# Nanobody design against an Hpt domain-containing protein

The starting design is a 112-residue nanobody (VHH), modelled against a largely helical patch on an Hpt domain-containing protein from Rhodocyclales. The target sequence may be just one domain of that protein. Every structure and every judgement of binding here comes from computation, and none from experiment.

Target sequence: MPREPAPAPIESAVHFDPAALRHDLFDSTTALFNVLHTVHPWLADIRGQLRGAVDAGDTASIATICHKLRGGLAQLRASAAVDLVRQLEAACKADLNATLASDNSELLELEAELEALSAELAQFLALR

Starting nanobody: EVQLVESGGGLVQAGGSLRLSCVASGINIEDNLLAWYRQPPGNERDWVATIYDDNTFYADSVKGRFTVSRDNAKNTLYLQMNSLEPEDTATYYCWDFFNFIWGQGTLVTVSS

A model of the two together, with the target as the first chain:
Amino acid sequence: MPREPAPAPIESAVHFDPAALRHDLFDSTTALFNVLHTVHPWLADIRGQLRGAVDAGDTASIATICHKLRGGLAQLRASAAVDLVRQLEAACKADLNATLASDNSELLELEAELEALSAELAQFLALR
Amino acid sequence: EVQLVESGGGLVQAGGSLRLSCVASGINIEDNLLAWYRQPPGNERDWVATIYDDNTFYADSVKGRFTVSRDNAKNTLYLQMNSLEPEDTATYYCWDFFNFIWGQGTLVTVSS
Repeated sequence: MPREPAPAPIESAVHFDPAALRHDLFDSTTALFNVLHTVHPWLADIRGQLRGAVDAGDTASIATICHKLRGGLAQLRASAAVDLVRQLEAACKADLNATLASDNSELLELEAELEALSAELAQFLALR
Repeated sequence: EVQLVESGGGLVQAGGSLRLSCVASGINIEDNLLAWYRQPPGNERDWVATIYDDNTFYADSVKGRFTVSRDNAKNTLYLQMNSLEPEDTATYYCWDFFNFIWGQGTLVTVSS
């Protein structure tokens, strides 16, 4: 019978660091997967909030959403996403009354990274 | 800033119940990812339960006996512990994922 591929090791993620997160959870693999099960829908929800705030031209809300994103992304060790969200947050805070363009390059880059992170979380969660 | 304060620990007989509280300040718990951990004497801190929105998760050792919940109006997280056993003896900590902040802990002692 053909050999089925082994599941990916827990530490082989590209867009976040599950090994570091597991360490922060006192090396509990059960806690890691339960947190990731919770984080994945949170990420989907907050991505929608971000796009909604952009479409509404509500730069103050964008800044608030970026602040919350940065905290959660930092805990995941999602360093590329952290760098992007920090840049966008700073740009929004520089002028809360300015409207962020819906095709702003920093925004689109952040959204692409968050989409990739969300897909990787789903793939990771499928391993259990 | 953000603070988490646990209470409700104490001495209880095996088979008994306790409800722990974790009062949050500086954040709104409704939108947070919160967890309970415990540290038995002489051991490492172990995960107990997690809540986000209405989704709850439990360690196998407490499933069916413990219930995590929240009261958004009081900005308070709860852990209802039923059918307590001596191995549930530990300091119980409230934890906030997004801010990576712990409470001070509350001691639960279950006597046989």

Residues are numbered sequentially along each chain, so nanobody positions do not follow an antibody numbering scheme.

The nanobody meets the target mainly through phenylalanines in CDR3. Its F97 lies against the target's V35, V39, G72, Q75 and L76, a mostly nonpolar surface. Next door, F98 rests on the target's W42 and G72, and F100 on the target's D24 and Q75. From the other loops, L33 in CDR1 touches the target's T38, and Y52 in CDR2 leans on the target's W42.

Each candidate is made by swapping residues in the template, meaning the best design so far, and is compared with it. The starting design is the first template.

## 1. Candidate with F57I, F97V and F98M

Swapping in F57I in CDR2, with F97V and F98M in CDR3, gives a predicted loss. In the template, F57 has no lasting contact, while F97 and F98 cover the target from V35 and V39 across to W42 and G72. The candidate has no reliable pose, so its new contacts are unknown. Removing both CDR3 rings at once may leave too little nonpolar surface against the target. The template stays.

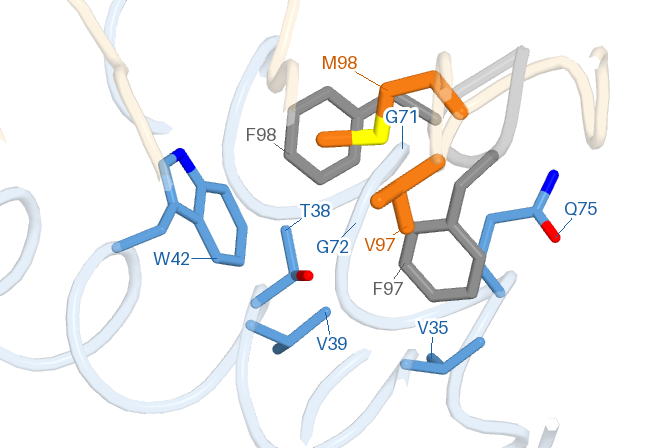
F97V and F98M near the target's V35, V39, W42, G72 and Q75, with old side chains in gray, new ones in orange and target residues in blue. In every panel, a dashed line is a polar contact in that particular model; the text follows the consensus of the predictions, so the two can differ.

## 2. Candidate with Y52K, F98K and F100L

With Y52K, F98K and F100L, predicted binding is about unchanged. The nanobody settles into a shifted pose. Its K52 lies on the target's W42 as the tyrosine did, plausibly through the hydrocarbon part of the lysine. K98 gives up the target's W42 and G72 and only grazes Q75, and L100 keeps just a faint touch on the target's D24.

Elsewhere, the nanobody's L33 picks up the target's V35, and its D53 both packs against and hydrogen-bonds to the target's W42. Meanwhile, F97 lets go of the target's V39 and L76. The new contacts appear to offset the lost ones, and the swaps are not kept.

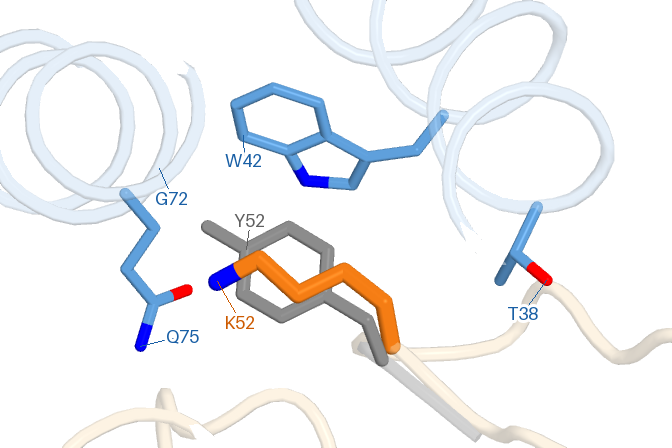
Y52K with the target's T38, W42, G72 and Q75, the old binder being laid onto the new pose.

## 3. Candidate with F100V

F100V alone leaves predicted binding roughly level. The template's F100 lies on the target's D24 and Q75, polar residues that are not natural partners for a phenyl ring. The valine version cannot be placed with confidence, but the even result suggests that the ring contributes little. The template keeps F100.

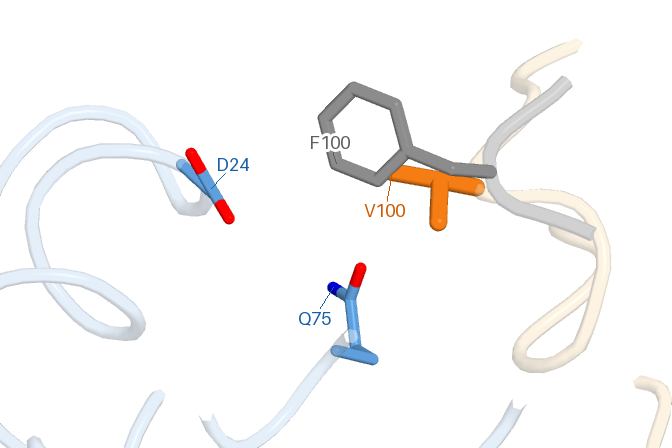
F100V beside the target's D24 and Q75.

## 4. Candidate with F57L and F97Y

Pairing F57L with F97Y makes a poorer predicted binder. Tyrosine preserves the ring at nanobody position 97 but adds a hydroxyl, which may find neither room nor a partner among the target's V35, V39 and L76. That is only an inference, since the pose is uncertain and position 57 changes too. Neither swap is retained.

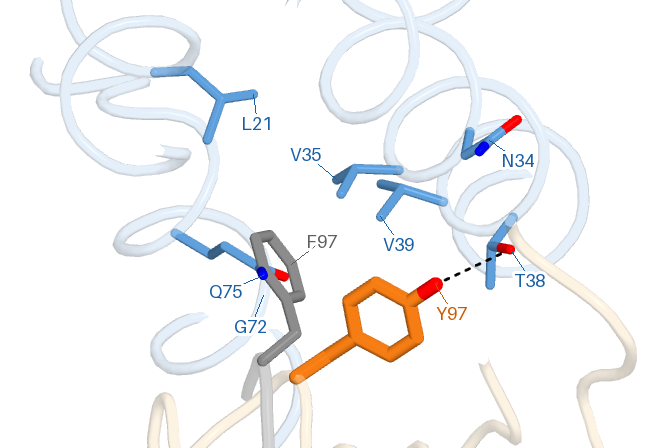
F97Y among the target's L21, V35, V39, G72 and Q75.

## 5. Candidate with D31Y and F97D

D31Y in CDR1 and F97D together bring a predicted loss. The template's D31 only brushes the target's K68, though tyrosine removes any attraction between their charges. Aspartate at nanobody position 97 replaces a large nonpolar ring with a small charged group, which would be costly to bury against the target's valines. No dependable pose emerges to confirm either effect, and the template is unchanged.

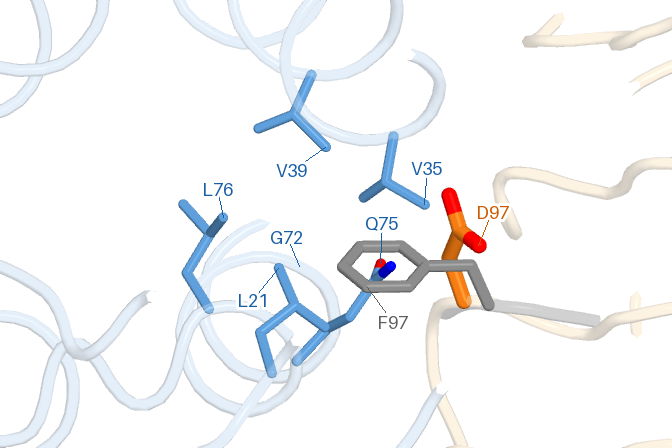
F97D with the target's L21, V35, V39, G72, Q75 and L76.

## 6. Candidate with D31H, L33Y and F97L

The candidate carrying D31H, L33Y and F97L is a poorer predicted binder. Leucine keeps nanobody position 97 nonpolar but lacks the broad, flat face of phenylalanine. At position 33, a much bulkier tyrosine replaces the leucine that touched the target's T38, and position 31 again loses its charge near the target's K68. With the binding mode unresolved, any of these could be responsible, and all are dropped.

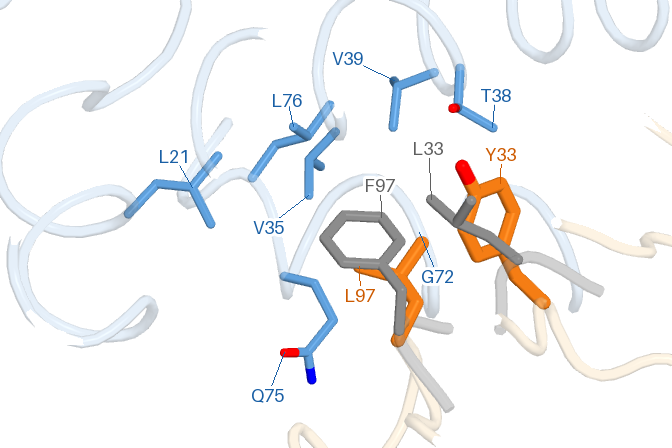
F97L and L33Y near the target's V35, T38, V39, Q75 and L76.

## 7. Candidate with Y52W, F97H and F100V

A predicted loss follows from Y52W, F97H and F100V. The model does not settle on a pose. F100V made little difference alone, so suspicion falls on the other swaps. Tryptophan enlarges the nanobody ring that lay on the target's W42, while histidine offers a smaller, more polar ring to the target's V35 and V39. The starting design remains the template.

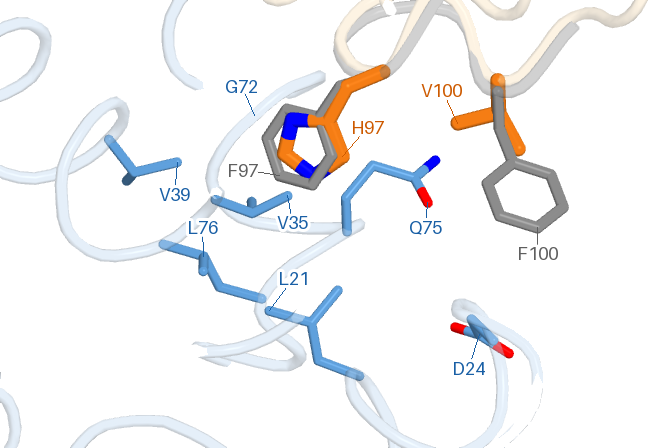
F97H and F100V with the target's D24, V35, V39, Q75 and L76, the variant being laid onto the earlier design's pose.

## 8. Candidate with N32Y and F57Y

N32Y in CDR1 and F57Y in CDR2 yield a predicted gain. Neither old side chain held a steady contact with the target. The new Y32 has none either, and Y57 only skims the target's T38. Such small changes in contact do not explain the gain or show which swap matters. This candidate becomes the template, carrying Y32 and Y57 forward.

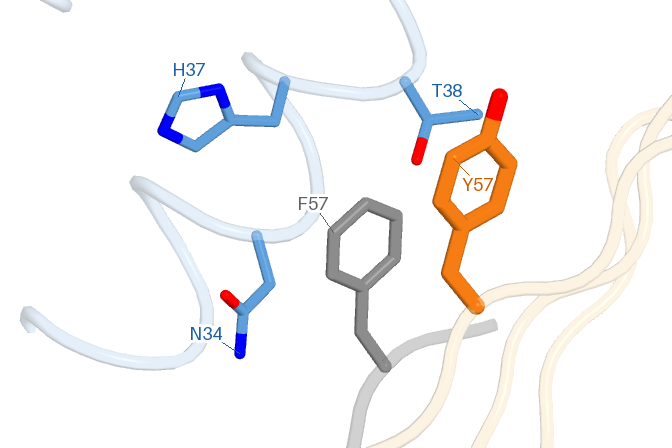
F57Y near the target's N34, H37 and T38.

## 9. Candidate with Y52D and F97Y

Introducing Y52D and F97Y causes a large predicted loss. In the current template, Y52 lies across the target's T38 and W42, and F97 covers the target's V35, V39, Q75 and L76. Aspartate offers little surface for packing on a tryptophan, and it brings negative charge toward the helix bearing the target's D45. The hydroxyl at nanobody position 97 may add to the cost, though there is no trustworthy pose to inspect. Both swaps are discarded.

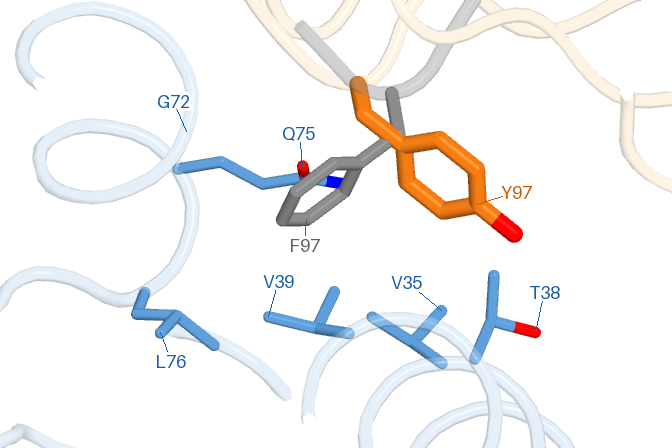
F97Y against the target's V35, T38, V39, G72, Q75 and L76.

## 10. Candidate with L33I, F98Y and F100L

L33I, F98Y and F100L add up to a much poorer predicted binder. The template's L33 meets the target's T38, its F98 meets W42 and G72, and its F100 meets D24 and Q75. The candidate's placement is unclear. One possibility is that the helix surface at the target's G72, where no side chain keeps the nanobody at a distance, leaves little room for a longer ring with a polar tip. The template holds.

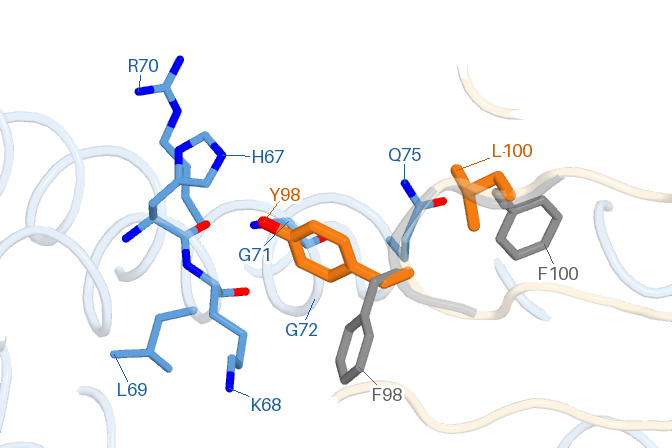
F98Y and F100L near the target's K68, G71, G72 and Q75, with the variant laid onto the earlier design's pose.

## 11. Candidate with T50I and Y52Q

Two CDR2 swaps, T50I and Y52Q, result in a predicted loss. The template's T50 is only lightly in touch with the target's T38, while Y52 rests on both T38 and W42. Glutamine may cover that surface less well, or isoleucine may crowd it, and the poorly defined pose cannot distinguish these. T50 and Y52 stay.

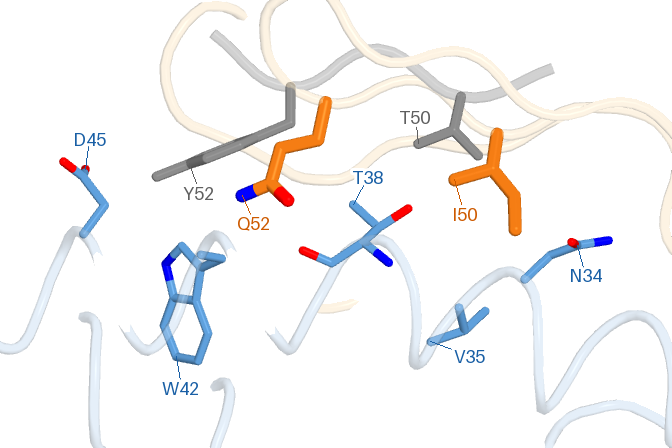
Y52Q and T50I with the target's N34, T38, W42 and D45.

## 12. Candidate with Y52F, F97H and F98I

The combination of Y52F, F97H and F98I is a large predicted loss. Nanobody position 52 keeps its ring near the target's T38 and W42 but loses its hydroxyl. Both central phenylalanines of CDR3 go at once, and no convincing pose remains. Histidine at position 97 also appeared in candidate 7, making it a plausible contributor, but the effects cannot be separated. The template is kept.

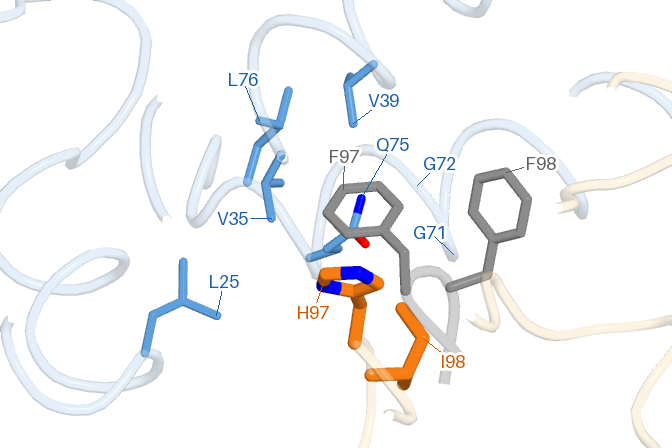
F97H and F98I near the target's V35, V39, G71, G72, Q75 and L76.

## 13. Candidate with D31Q, Y52H and Y57L

D31Q, Y52H and Y57L produce a poorer predicted binder. The swaps remove the nanobody's negative charge near the target's K68, shrink the ring on the target's W42, and replace the tyrosine that skimmed the target's T38. Several modest losses may be accumulating, although the candidate's own contacts cannot be read reliably. None of the swaps goes forward.

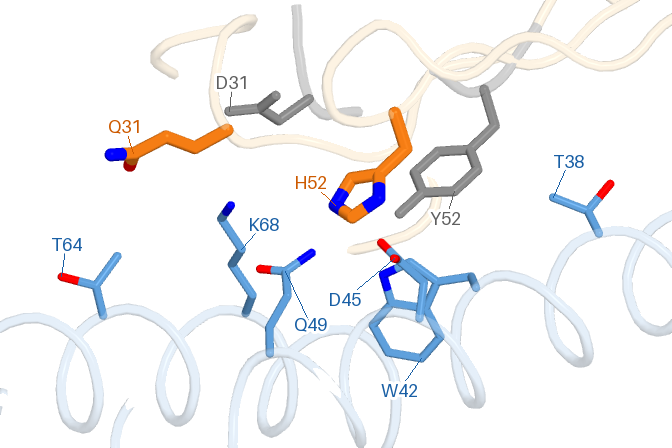
Y52H and D31Q with the target's T38, W42, D45 and K68.

## 14. Candidate with Y57T and F100Q

For Y57T with F100Q, the result is a predicted loss. Threonine has much less reach than the tyrosine that brushed the target's T38, and glutamine replaces the ring on the target's D24 and Q75. Because nanobody position 100 tolerated valine earlier, losing Y57 seems the likelier cause, but the pose is too uncertain to tell. The template does not change.

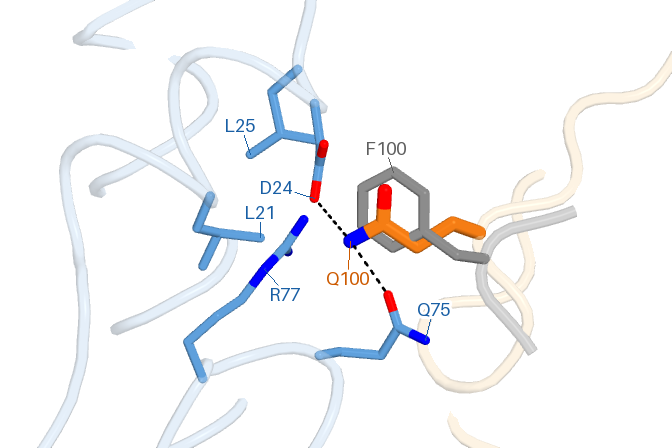
F100Q near the target's L21, D24, L25, Q75 and R77.

## 15. Candidate with L33I, N55Y and F100N

L33I, N55Y and F100N deliver a large predicted gain. Where the nanobody's L33 touched only the target's T38, I33 also reaches V39 and W42. In CDR2, N55 had no stable contact, but Y55 lies on the target's P41, a familiar pairing of an aromatic ring with proline. N100 leaves the target's D24 and stays against Q75, a reasonable neighbor for a small amide.

The nanobody's Y52 also gains the target's P41. Its D53 comes close to the target's D45, a like-charge pairing that is probably unfavorable. Broader packing along this helix plausibly explains the gain, but no single swap can take the credit, and L33I was also part of the large loss in candidate 10. All three swaps enter the template.

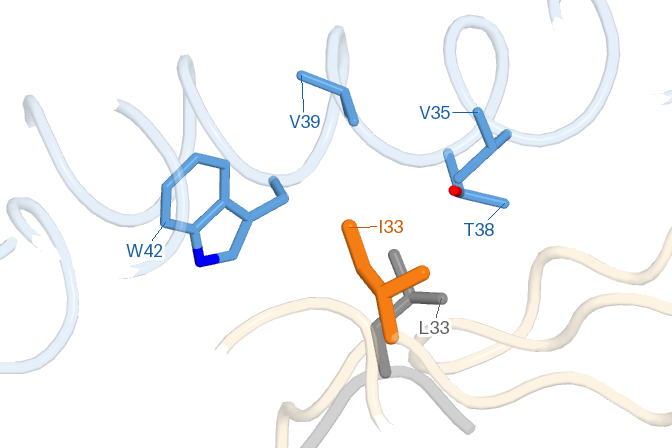
L33I against the target's V35, T38, V39 and W42.

## 16. Candidate with Y57P, F97V and F98W

Y57P, F97V and F98W leave a far poorer predicted binder. In the new template, Y57 lies along the target's N34, H37 and T38. Proline removes that ring and restricts the backbone. Valine is too short to span the surface under the nanobody's F97, and tryptophan adds bulk where F98 already meets the target's W42, K68 and G72. Each is a possible cause, and the model gives no firm pose. The template stands.

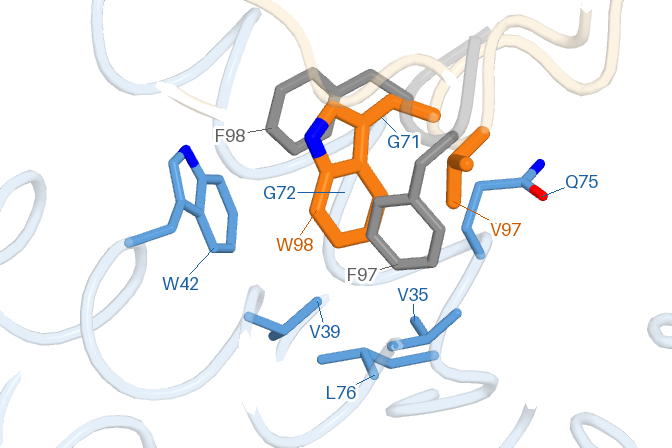
F98W and F97V near the target's V35, V39, W42, G72 and Q75.

## 17. Candidate with F98I

F98I on its own makes a better predicted binder. Isoleucine keeps the phenylalanine's contacts with the target's W42, K68 and G72 and adds G71. In CDR1, the nanobody's D31 now forms a salt bridge with the target's K68, and Y32 packs against the same lysine. F97 loses contact with the target's L76.

A compact, branched side chain seems to fit the glycine surface well and may let CDR1 draw closer. The same swap was present in candidate 12, but on an earlier template and alongside changes at positions 52 and 97, which shows how a useful swap can be hidden in a combination. F98I is kept.

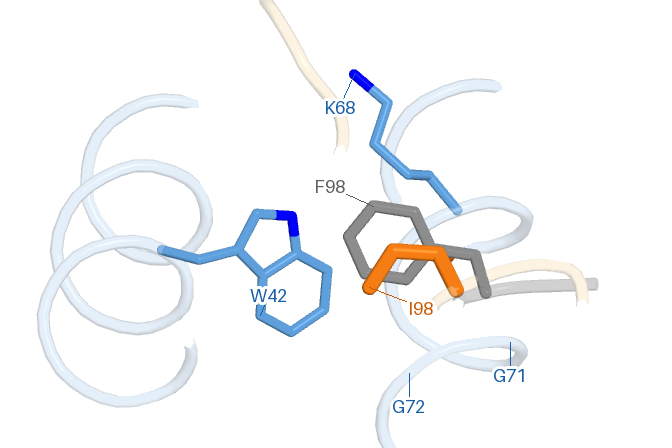
F98I with the target's W42, K68, G71 and G72.

## The final design

Candidate 17 is the best design overall. It carries N32Y, L33I, N55Y, F57Y, F98I and F100N, and is a far better predicted binder than the starting nanobody, with a confidently modelled interface.

Final nanobody: EVQLVESGGGLVQAGGSLRLSCVASGINIEDYILAWYRQPPGNERDWVATIYDDYTYYADSVKGRFTVSRDNAKNTLYLQMNSLEPEDTATYYCWDFINNIWGQGTLVTVSS

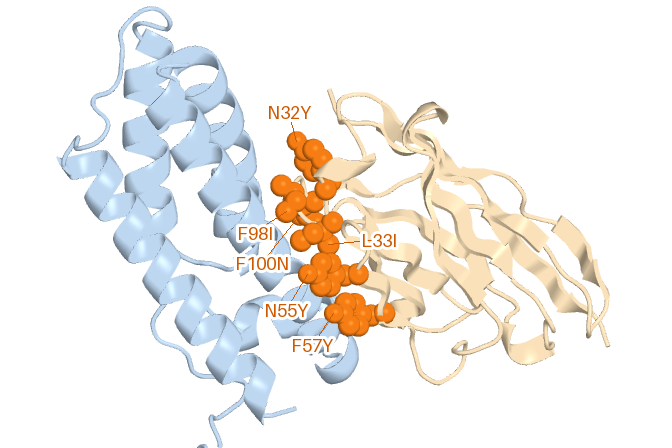
The whole final complex, with the target in pale blue, the binder in pale orange and the side chains that differ from the start as orange spheres.

## What this target wants from a binder

The predictions favor a nonpolar center built on nanobody positions 97, 98 and 33. In the final model, F97 packs against the target's L21, V35, V39 and Q75, and makes a backbone hydrogen bond to Q75. Every candidate that replaces it is a predicted loss, although it is never swapped alone. At position 98, isoleucine is preferred to phenylalanine over the target's G71 and G72, the only gain traced to a single swap. I33 supplies branched, nonpolar contact with the target's T38, V39 and W42.

Around that center, the models favor tyrosines in CDR2. Y52 packs on the target's T38, P41 and W42 and hydrogen-bonds to D45. Y55 covers the target's P41, and Y57 lies along N34, H37 and T38. In CDR1, an acidic residue at position 31 and a ring at position 32 suit the target's K68. Position 100 appears not to need a ring, and asparagine is accommodated beside the target's Q75.

Positions never swapped also carry part of the interface. The framework's Y37, R45 and W102 gather around the target's loop residue F26, and W47 lies on the target's T30, A31 and N34. W95 in CDR3 meets the target's L25.

On the evidence of combined swaps, the predictions argue against smaller or more polar residues at nanobody position 97, larger rings at 98, nonaromatic residues at 57 and loss of the charge at 31. Replacing Y52 never accompanies a gain, and lysine there only breaks even in a shifted pose. More negative charge near the target's D45 also looks unwise, since the nanobody's D53 already sits close to it.